Researcher: The target is a YCII-related domain-containing protein.

Target sequence: MKYLALIYAAPGAGPDYGTPEFGPYMDGYRKATETYQRDGVMLAGEALQDTATATTVRVRNGKTETMDGPFAETKEQLGGFYMFECANLDDAIKYAAMIPTAEHGSVEVRPIMEIE

Starting nanobody sequence: EVQLVESGGRLVRTGGSLRLSCAASGRTSSVRFSGWFRQAPGKEREVVAAINVADGATWHADFVKGRFTISRDNAKNTVYLQMNSLKPEDTAVYYCAAILSPDGIIMLFYWGQGTQVTVSS

This is the structural model for those sequences.
């Protein structure tokens, strides 16, 4: 079953580059990624550019409307995603909890609808 | 994708010096950080040093501080690790990494194949 792990945090909320915490933070991401490869669960992952590069599009009364920026202005912003293929939601939560950003931000796990 | 090729690993004596190189190609404009990791036999891979591609700020692990220096030649898309005062415990496969993290919220890693460094007594 496929799951999106949507990764949210405040911009700059993670360990600062020059601090002792940065190395362990980077190591946490390495360890998570190695686990996903070993278990064969990662189908995809992408890092998004800053929300300043986003464009929101909607259609109202047949008219296309565009607005600069993300759909929602929030303290925690979507920065990227992983896509897992695993047996169930409990497994997806286990893999999502390994993401170091989960410790200071949030990871939203959502099943992808299976359509035949 | 980003492709990484390490070079420069060899056998050196204790107290010696060595410079590792990592040439990057492909979609390198997306790389936020470059780094060196190492893996000794029977141990987990560990971060040695990292550099911010945009501003050149560096980070070094405590166990190499004062002995190893990471640097980057932006024109060549090449990252270096200058290794001085080498010890037998520095013996490992050294891996170059490229890290995509445009806004700092997520990290995606690309790895090289590694280069062997052996420090003899």
């Amino acid at each position: 079953m496929k799951y999106l792990a949507l990764i949210y945090a405040a911009p700059g909320a993670g360990p600062d580059y020059g601090t002792p915490e940065f190395g362990p933070y980077m190591d946490g991401y390495r360890k998570a990624t190695e686990t996903y490869q070993r278990d064969g669960v990662m189908l995809a992952g992408e890092a998004l550019q800053d929300t300043a590069t986003a464009t929101t599009v909607r259609v109202r009364n047949g008219k296309t409307e565009t607005m600069d920026g993300p759909f929602a202005e929030t303290k925690e912003q979507l920065g990227g995603f992983y896509m897992f293929e695993c047996a169930n939601l409990d497994d997806a939560i286990k893999y999502a909890a390994m993401i170091p950003t989960a410790e200071h931000g949030s990871v939203e796990v959502r099943p992808i609808m299976e359509i035949e | 994708e980003v492709q990484l090729v390490e070079s420069g690993g060899r056998l050196v004596r204790t107290g010696g010096s060595l410079r590792l190189s990592c040439a990057a190609s492909g979609r390198t404009s997306s790389v936020r950080f470059s780094g060196w990791f190492r893996q000794a036999p029977g141990k987990e891979r560990e971060v040695v040093a990292a550099i911010n591609v945009a501003d050149g700020a560096t980070w070094h692990a405590d166990f190499v501080k004062g002995r190893f220096t990471i640097s980057r030649d932006n024109a060549k898309n090449t990252v270096y690790l200058q290794m001085n005062s080498l010890k037998p415990e520095d013996t490992a496969v050294y891996y170059c990494a490229a890290i995509l993290s445009p806004d700092g919220i997520i990290m995606l890693f690309y790895w090289g194949q590694g280069t062997q460094v052996t420090v003899s007594s």

Modeller: All structures and binding effects here are computed estimates, which only experiments could confirm.

Researcher: Numbering each chain sequentially, what does M107->V do in the binder's CDR3?

Modeller: The modelled interface deteriorates. Methionine lies against F22, Y25, M26 and Y29 on a target helix. Valine keeps the backbone hydrogen bond to target Y82 but reaches only Y29 on that helix, so lost hydrophobic contact is a likely cost.

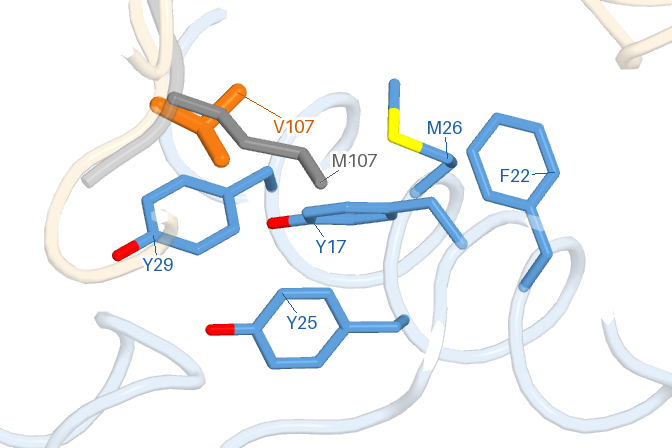
M107->V near target F22, Y25, M26 and Y29, with the old side chain gray, the new one orange and target residues blue. Only one of the repeated predictions is pictured each time, with dashes for its possible hydrogen bonds; the discussion ignores those that don't recur across predictions.

Researcher: What about I51->L in CDR2?

Modeller: It ranks about level, so the starting design remains the current lead. Isoleucine only grazes target Y17 and leucine makes no lasting target contact, leaving little at stake.

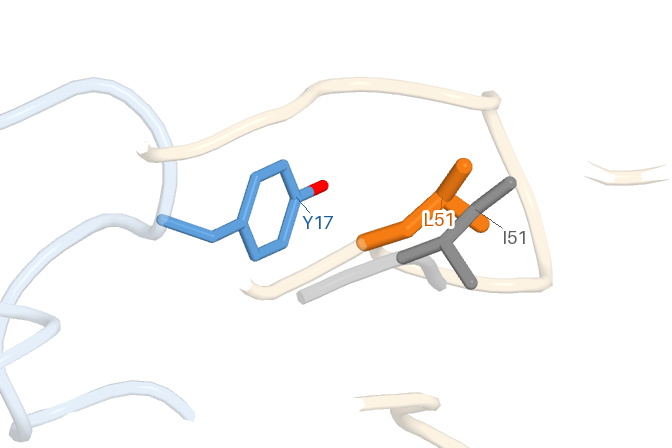
I51->L beside target Y17.

Researcher: And A57->I, in the same loop?

Modeller: That comes out ahead in the prediction and becomes the current lead. Position 57 loses its backbone hydrogen bond to target Y17 but still rests against that residue. The larger hydrophobic side chain may fit the tyrosine ring better.

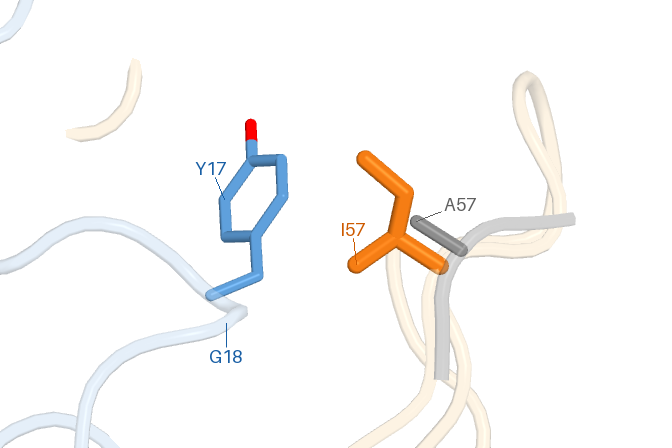
A57->I beside target Y17 and G18.

Researcher: How does D55->N + I57->L compare?

Modeller: It ranks lower, so I57 stays. Leucine merely brushes target Y17, and binder position 55 loses its own faint contact there. Looser packing around the tyrosine is a plausible cause, though the mutations cannot be judged separately.

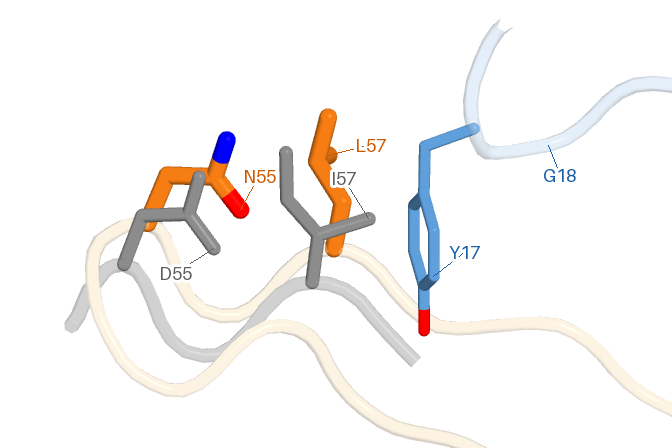
D55->N + I57->L beside target Y17 and G18.

Researcher: What happens with F33->S in CDR1?

Modeller: The ranking is essentially unchanged, and the mutation is not kept. Phenylalanine touches target Y17 and F22. Serine gives up F22 but stays against Y17 and hydrogen bonds to it, which may balance the loss.

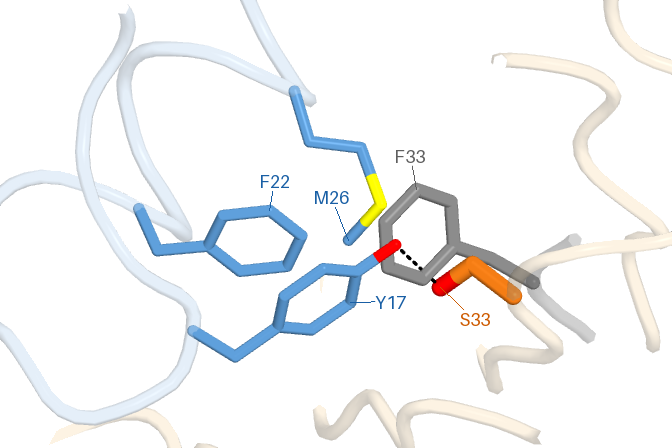
F33->S near target Y17, F22 and M26.

Researcher: What about R32->S + L100->V, spanning CDR1 and CDR3?

Modeller: The modelled interface improves, and both join I57 in the current lead. Their own contacts explain little: position 32 loses a glancing contact with target Y17, and position 100 still only skims target A47. Elsewhere, binder D55 settles against target Y17 and binder G104 gains a backbone hydrogen bond to target Y25. The benefit may be indirect, through how the loops sit, and belongs to the pair.

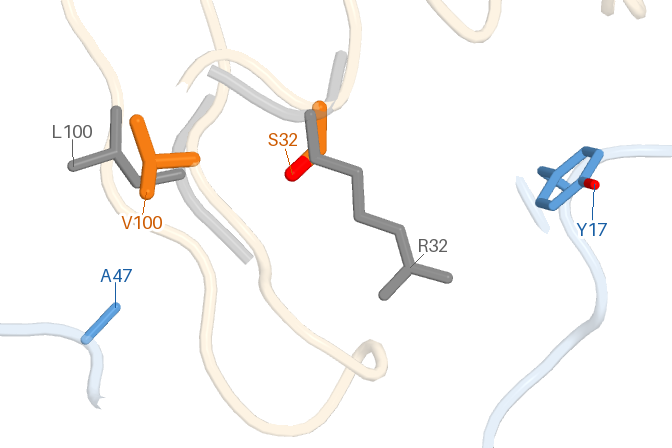
R32->S + L100->V with target Y17 and A47.

Researcher: How does I106->R in CDR3 fare?

Modeller: It is computed to be strongly unfavorable. Isoleucine sits on the target's strands, against I7, A47, G80, F81 and Y82. Arginine leaves I7 and G80, lies toward G45 and E46, and hydrogen bonds to the target backbone at G45 and F81. Those bonds probably cannot repay the cost of putting a charge into a largely nonpolar site.

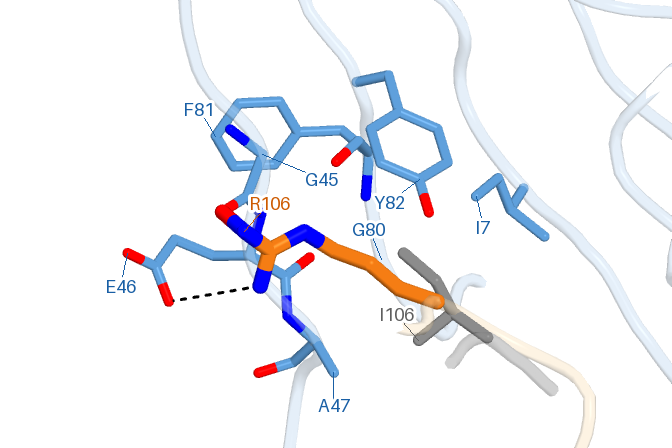
I106->R among target I7, G45, E46, A47, G80, F81 and Y82.

Researcher: And I57->Q + I106->M?

Modeller: This step comes out behind in the prediction. Methionine keeps the isoleucine's partners and adds target E46. Glutamine stays against target Y17, which gains backbone hydrogen bonds from binder positions 50, 51, 52 and 57 but loses its contacts with binder D55. The contacts do not clearly explain the result, and either isoleucine may simply fit better.

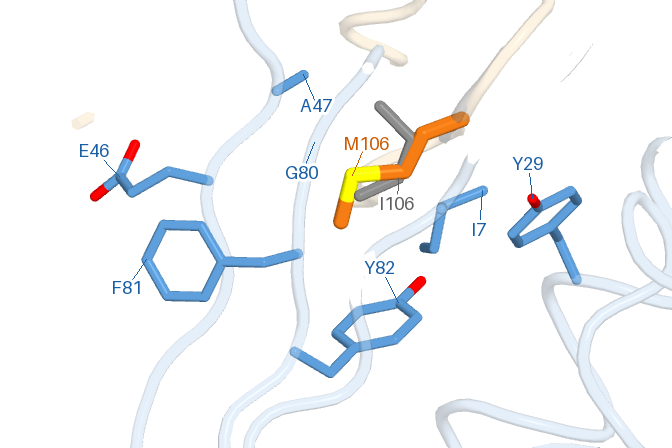
I106->M among target I7, E46, A47, G80, F81 and Y82.

Researcher: What if the mutations are combined as F33->S + M107->V?

Modeller: The pair ranks about even with the current lead and is not adopted. Serine again trades target F22 for a hydrogen bond to Y17. Valine now reaches target M26 as well as Y29, while binder A50 picks up target F22 and binder D103 forms a backbone hydrogen bond with target G12. These adjustments may offset the shorter side chain, so valine's cost seems to depend on its surroundings.

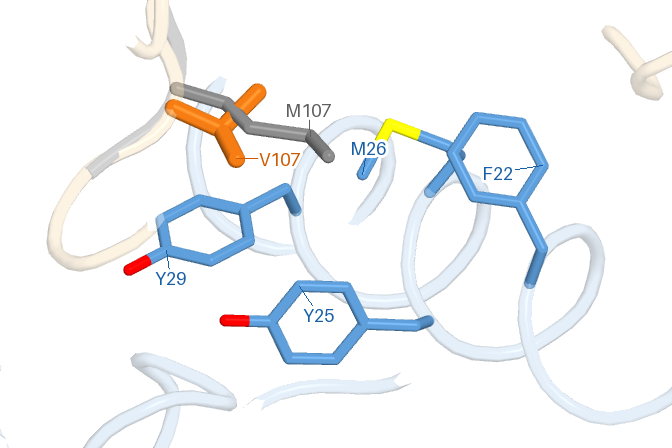
M107->V near target F22, Y25, M26 and Y29.

Researcher: What does D103->R + M107->F do within CDR3?

Modeller: The modelled interface deteriorates. Arginine replaces a marginally engaged aspartate, forming a salt bridge with target D50 and a hydrogen bond to target Q77. Phenylalanine keeps methionine's partners. However, binder G104 loses its bond to target Y25, and binder D55 leaves target Y17. The rigid ring might disturb the loop, but this step alone cannot assign the cause.

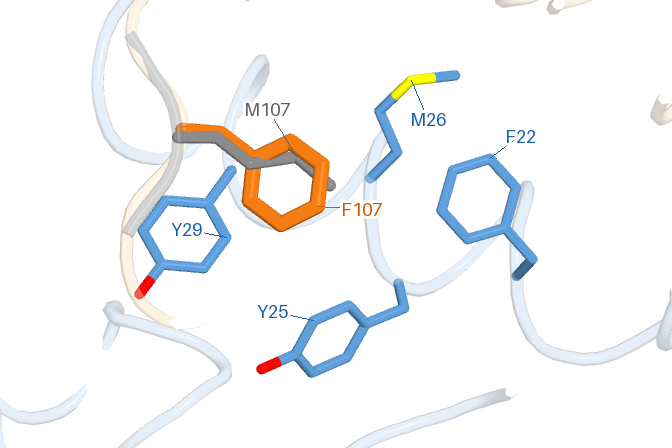
M107->F near target F22, Y25, M26 and Y29.

Researcher: And D103->R by itself?

Modeller: It is computed to be about neutral, so D103 stays. Arginine touches target P11 and again forms the salt bridge with D50, perhaps gaining little because water competes for both charges. This points to phenylalanine as the liability in the previous pair, at least alongside arginine.

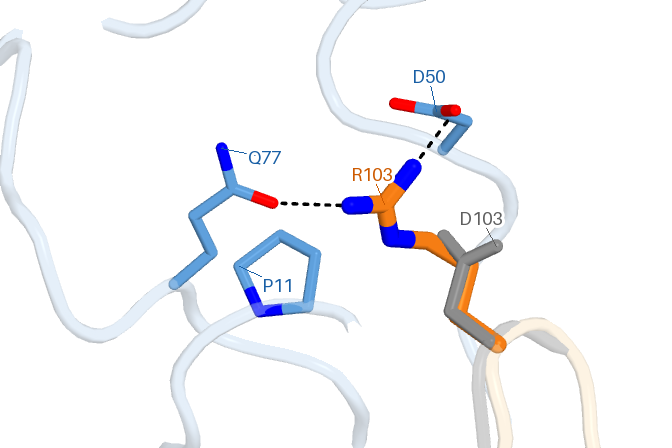
D103->R near target P11, D50 and Q77.

Researcher: How about D103->Y + M107->L?

Modeller: That ranks far lower. Tyrosine leans on target D50, while leucine holds target Y25, M26 and Y29 but misses F22. Binder D55 and I57 also come away from target Y17. The disturbance thus appears to spread to CDR2, although neither mutation is isolated.

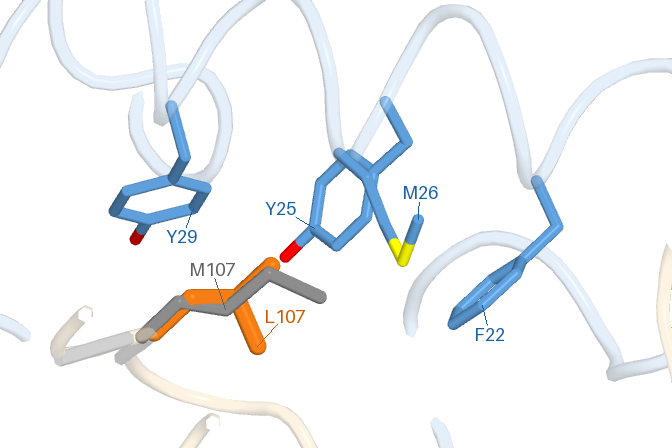
M107->L near target F22, Y25, M26 and Y29.

Researcher: What comes of I106->V + L108->Y?

Modeller: It comes out far behind in the prediction. Valine retains target I7, A47 and G80 but falls short of F81 and Y82. Binder L108 covers target G45, E46, A47 and Y82, whereas tyrosine finds no stable contact. Together they strip packing from the strands, plausibly because one side chain is too short and the other too bulky.

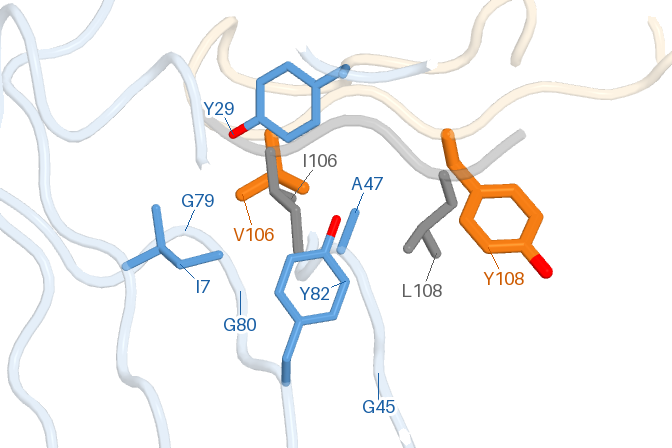
I106->V + L108->Y near target I7, G45, A47, G80 and Y82.

Researcher: Back in CDR1, what does F33->G do?

Modeller: It is computed to be favorable, and G33 enters the current lead. The ring's contacts with target Y17 and F22 give way to a faint touch on Y17. Meanwhile, binder A50 gains contact with target Y17, and binder W59 with target M26. Removing the side chain may let CDR2 settle closer, outweighing losses that include the salt bridge from binder R45 to target E34.

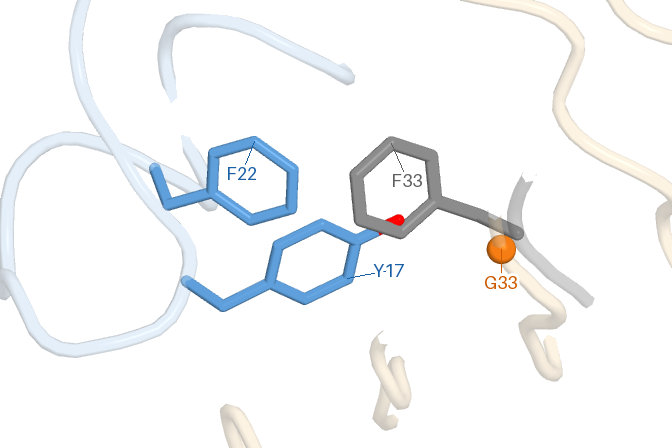
F33->G beside target Y17 and F22.

Researcher: And W59->Q in CDR2?

Modeller: The design ranks lower. Tryptophan spans F22, G23 and M26 on the target helix. Glutamine keeps only F22 and adds a hydrogen bond to the backbone of target T19, which apparently cannot replace a broad aromatic surface.

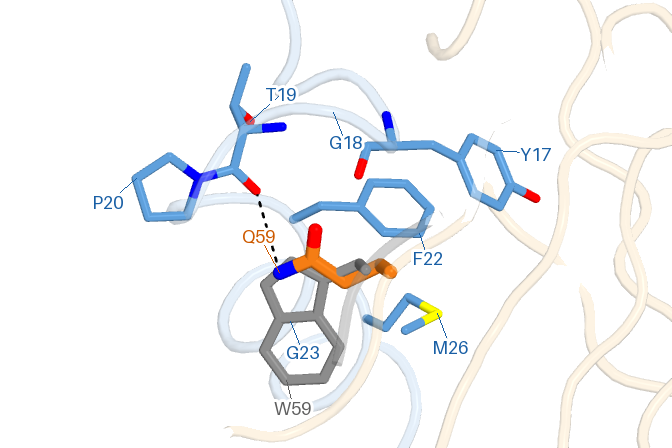
W59->Q near target T19, F22, G23 and M26.

Researcher: What is the effect of D103->R + M107->P?

Modeller: The modelled interface deteriorates sharply. Arginine removes a negative charge near target D50, but forms no salt bridge here and only grazes target G12. Proline keeps target Y25 and Y29 while losing F22 and M26. It also restricts the backbone, so a reshaped loop with poorer helix coverage is a reasonable inference, though proline is not tested alone.

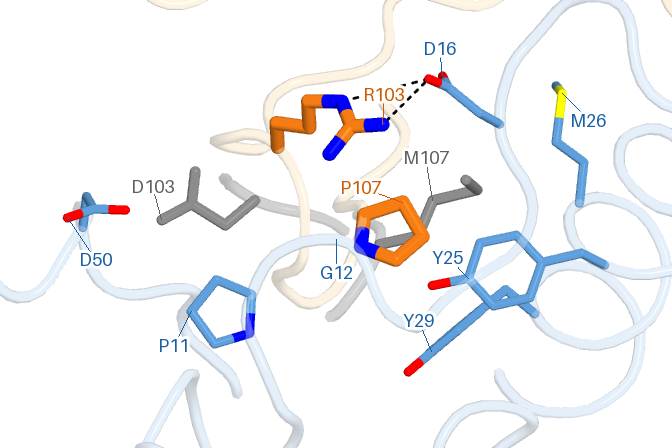
D103->R + M107->P near target G12, Y25, M26, Y29 and D50.

Researcher: How does G33->V + L108->M fare?

Modeller: The pair is computed to be unfavorable and is not kept. Valine presses against target Y17, and methionine adds target G45 and Y82 to the E46 and A47 that leucine touches in the current lead. Despite further gains elsewhere, binder A50 loses target Y17 and binder W59 loses target M26. Those are the contacts that appear with glycine, so refilling position 33 may be the cost, but methionine could contribute.

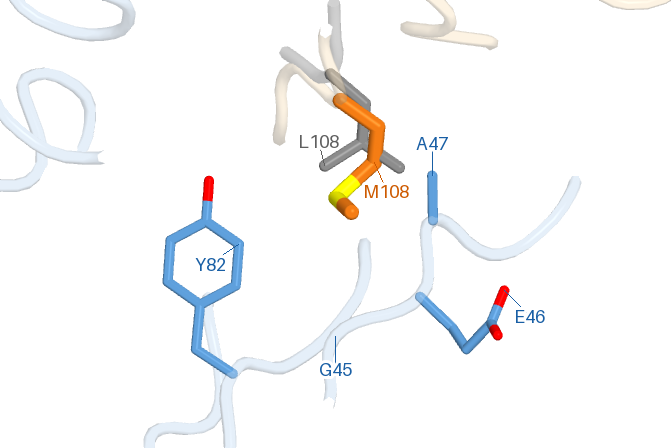
L108->M near target G45, E46, A47 and Y82.

Researcher: Which design ranks highest overall?

Modeller: The one carrying R32->S + F33->G + A57->I + L100->V. It comes out far ahead of the start, with a confidently predicted interface.

Its sequence is: EVQLVESGGRLVRTGGSLRLSCAASGRTSSVSGSGWFRQAPGKEREVVAAINVADGITWHADFVKGRFTISRDNAKNTVYLQMNSLKPEDTAVYYCAAIVSPDGIIMLFYWGQGTQVTVSS

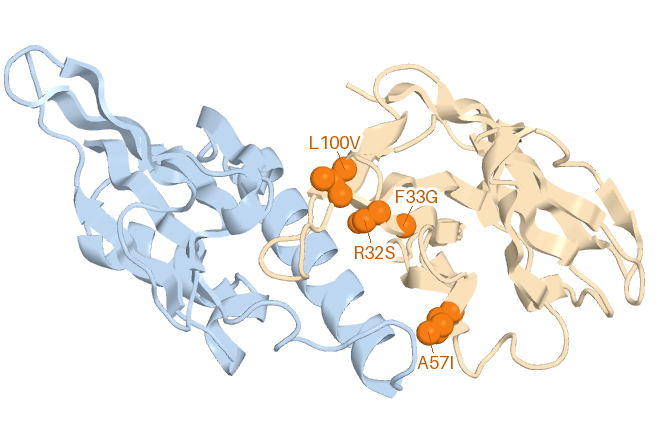
The final complex, with the target pale blue, the binder pale orange and side chains that differ from the start as orange spheres.

Researcher: What does this target want from a binder?

Modeller: The predictions favor a hydrophobic CDR3 stretch covering both the target's strands and its helix. That means isoleucine at binder 106 against target I7, A47, G80 and Y82, leucine at 108 over target E46 and A47, and flexible methionine at 107 along target F22, Y25, M26 and Y29. No variant changing these ranks higher, although valine at 107 holds level in one combination. Binder I105 and F109 extend this surface, and framework F37, E44, R45 and W111 surround target R30, with E44 supplying a salt bridge. Alternatives at those positions are untested.

Around target Y17 and the start of the helix, the predictions favor isoleucine at binder 57, a broad tryptophan at 59 and glycine at 33, which seems to leave its neighbors room. Binder S32 and V100 are favored as a pair.

They disfavor arginine at 106 and glutamine at 59, despite the hydrogen bonds these add. They also disfavor the combinations that put proline, leucine or phenylalanine at 107, or shorten 106 while placing tyrosine at 108. A salt bridge to target D50 brings no clear gain, so predicted binding appears to depend more on well-fitted nonpolar surfaces than on extra polar contacts.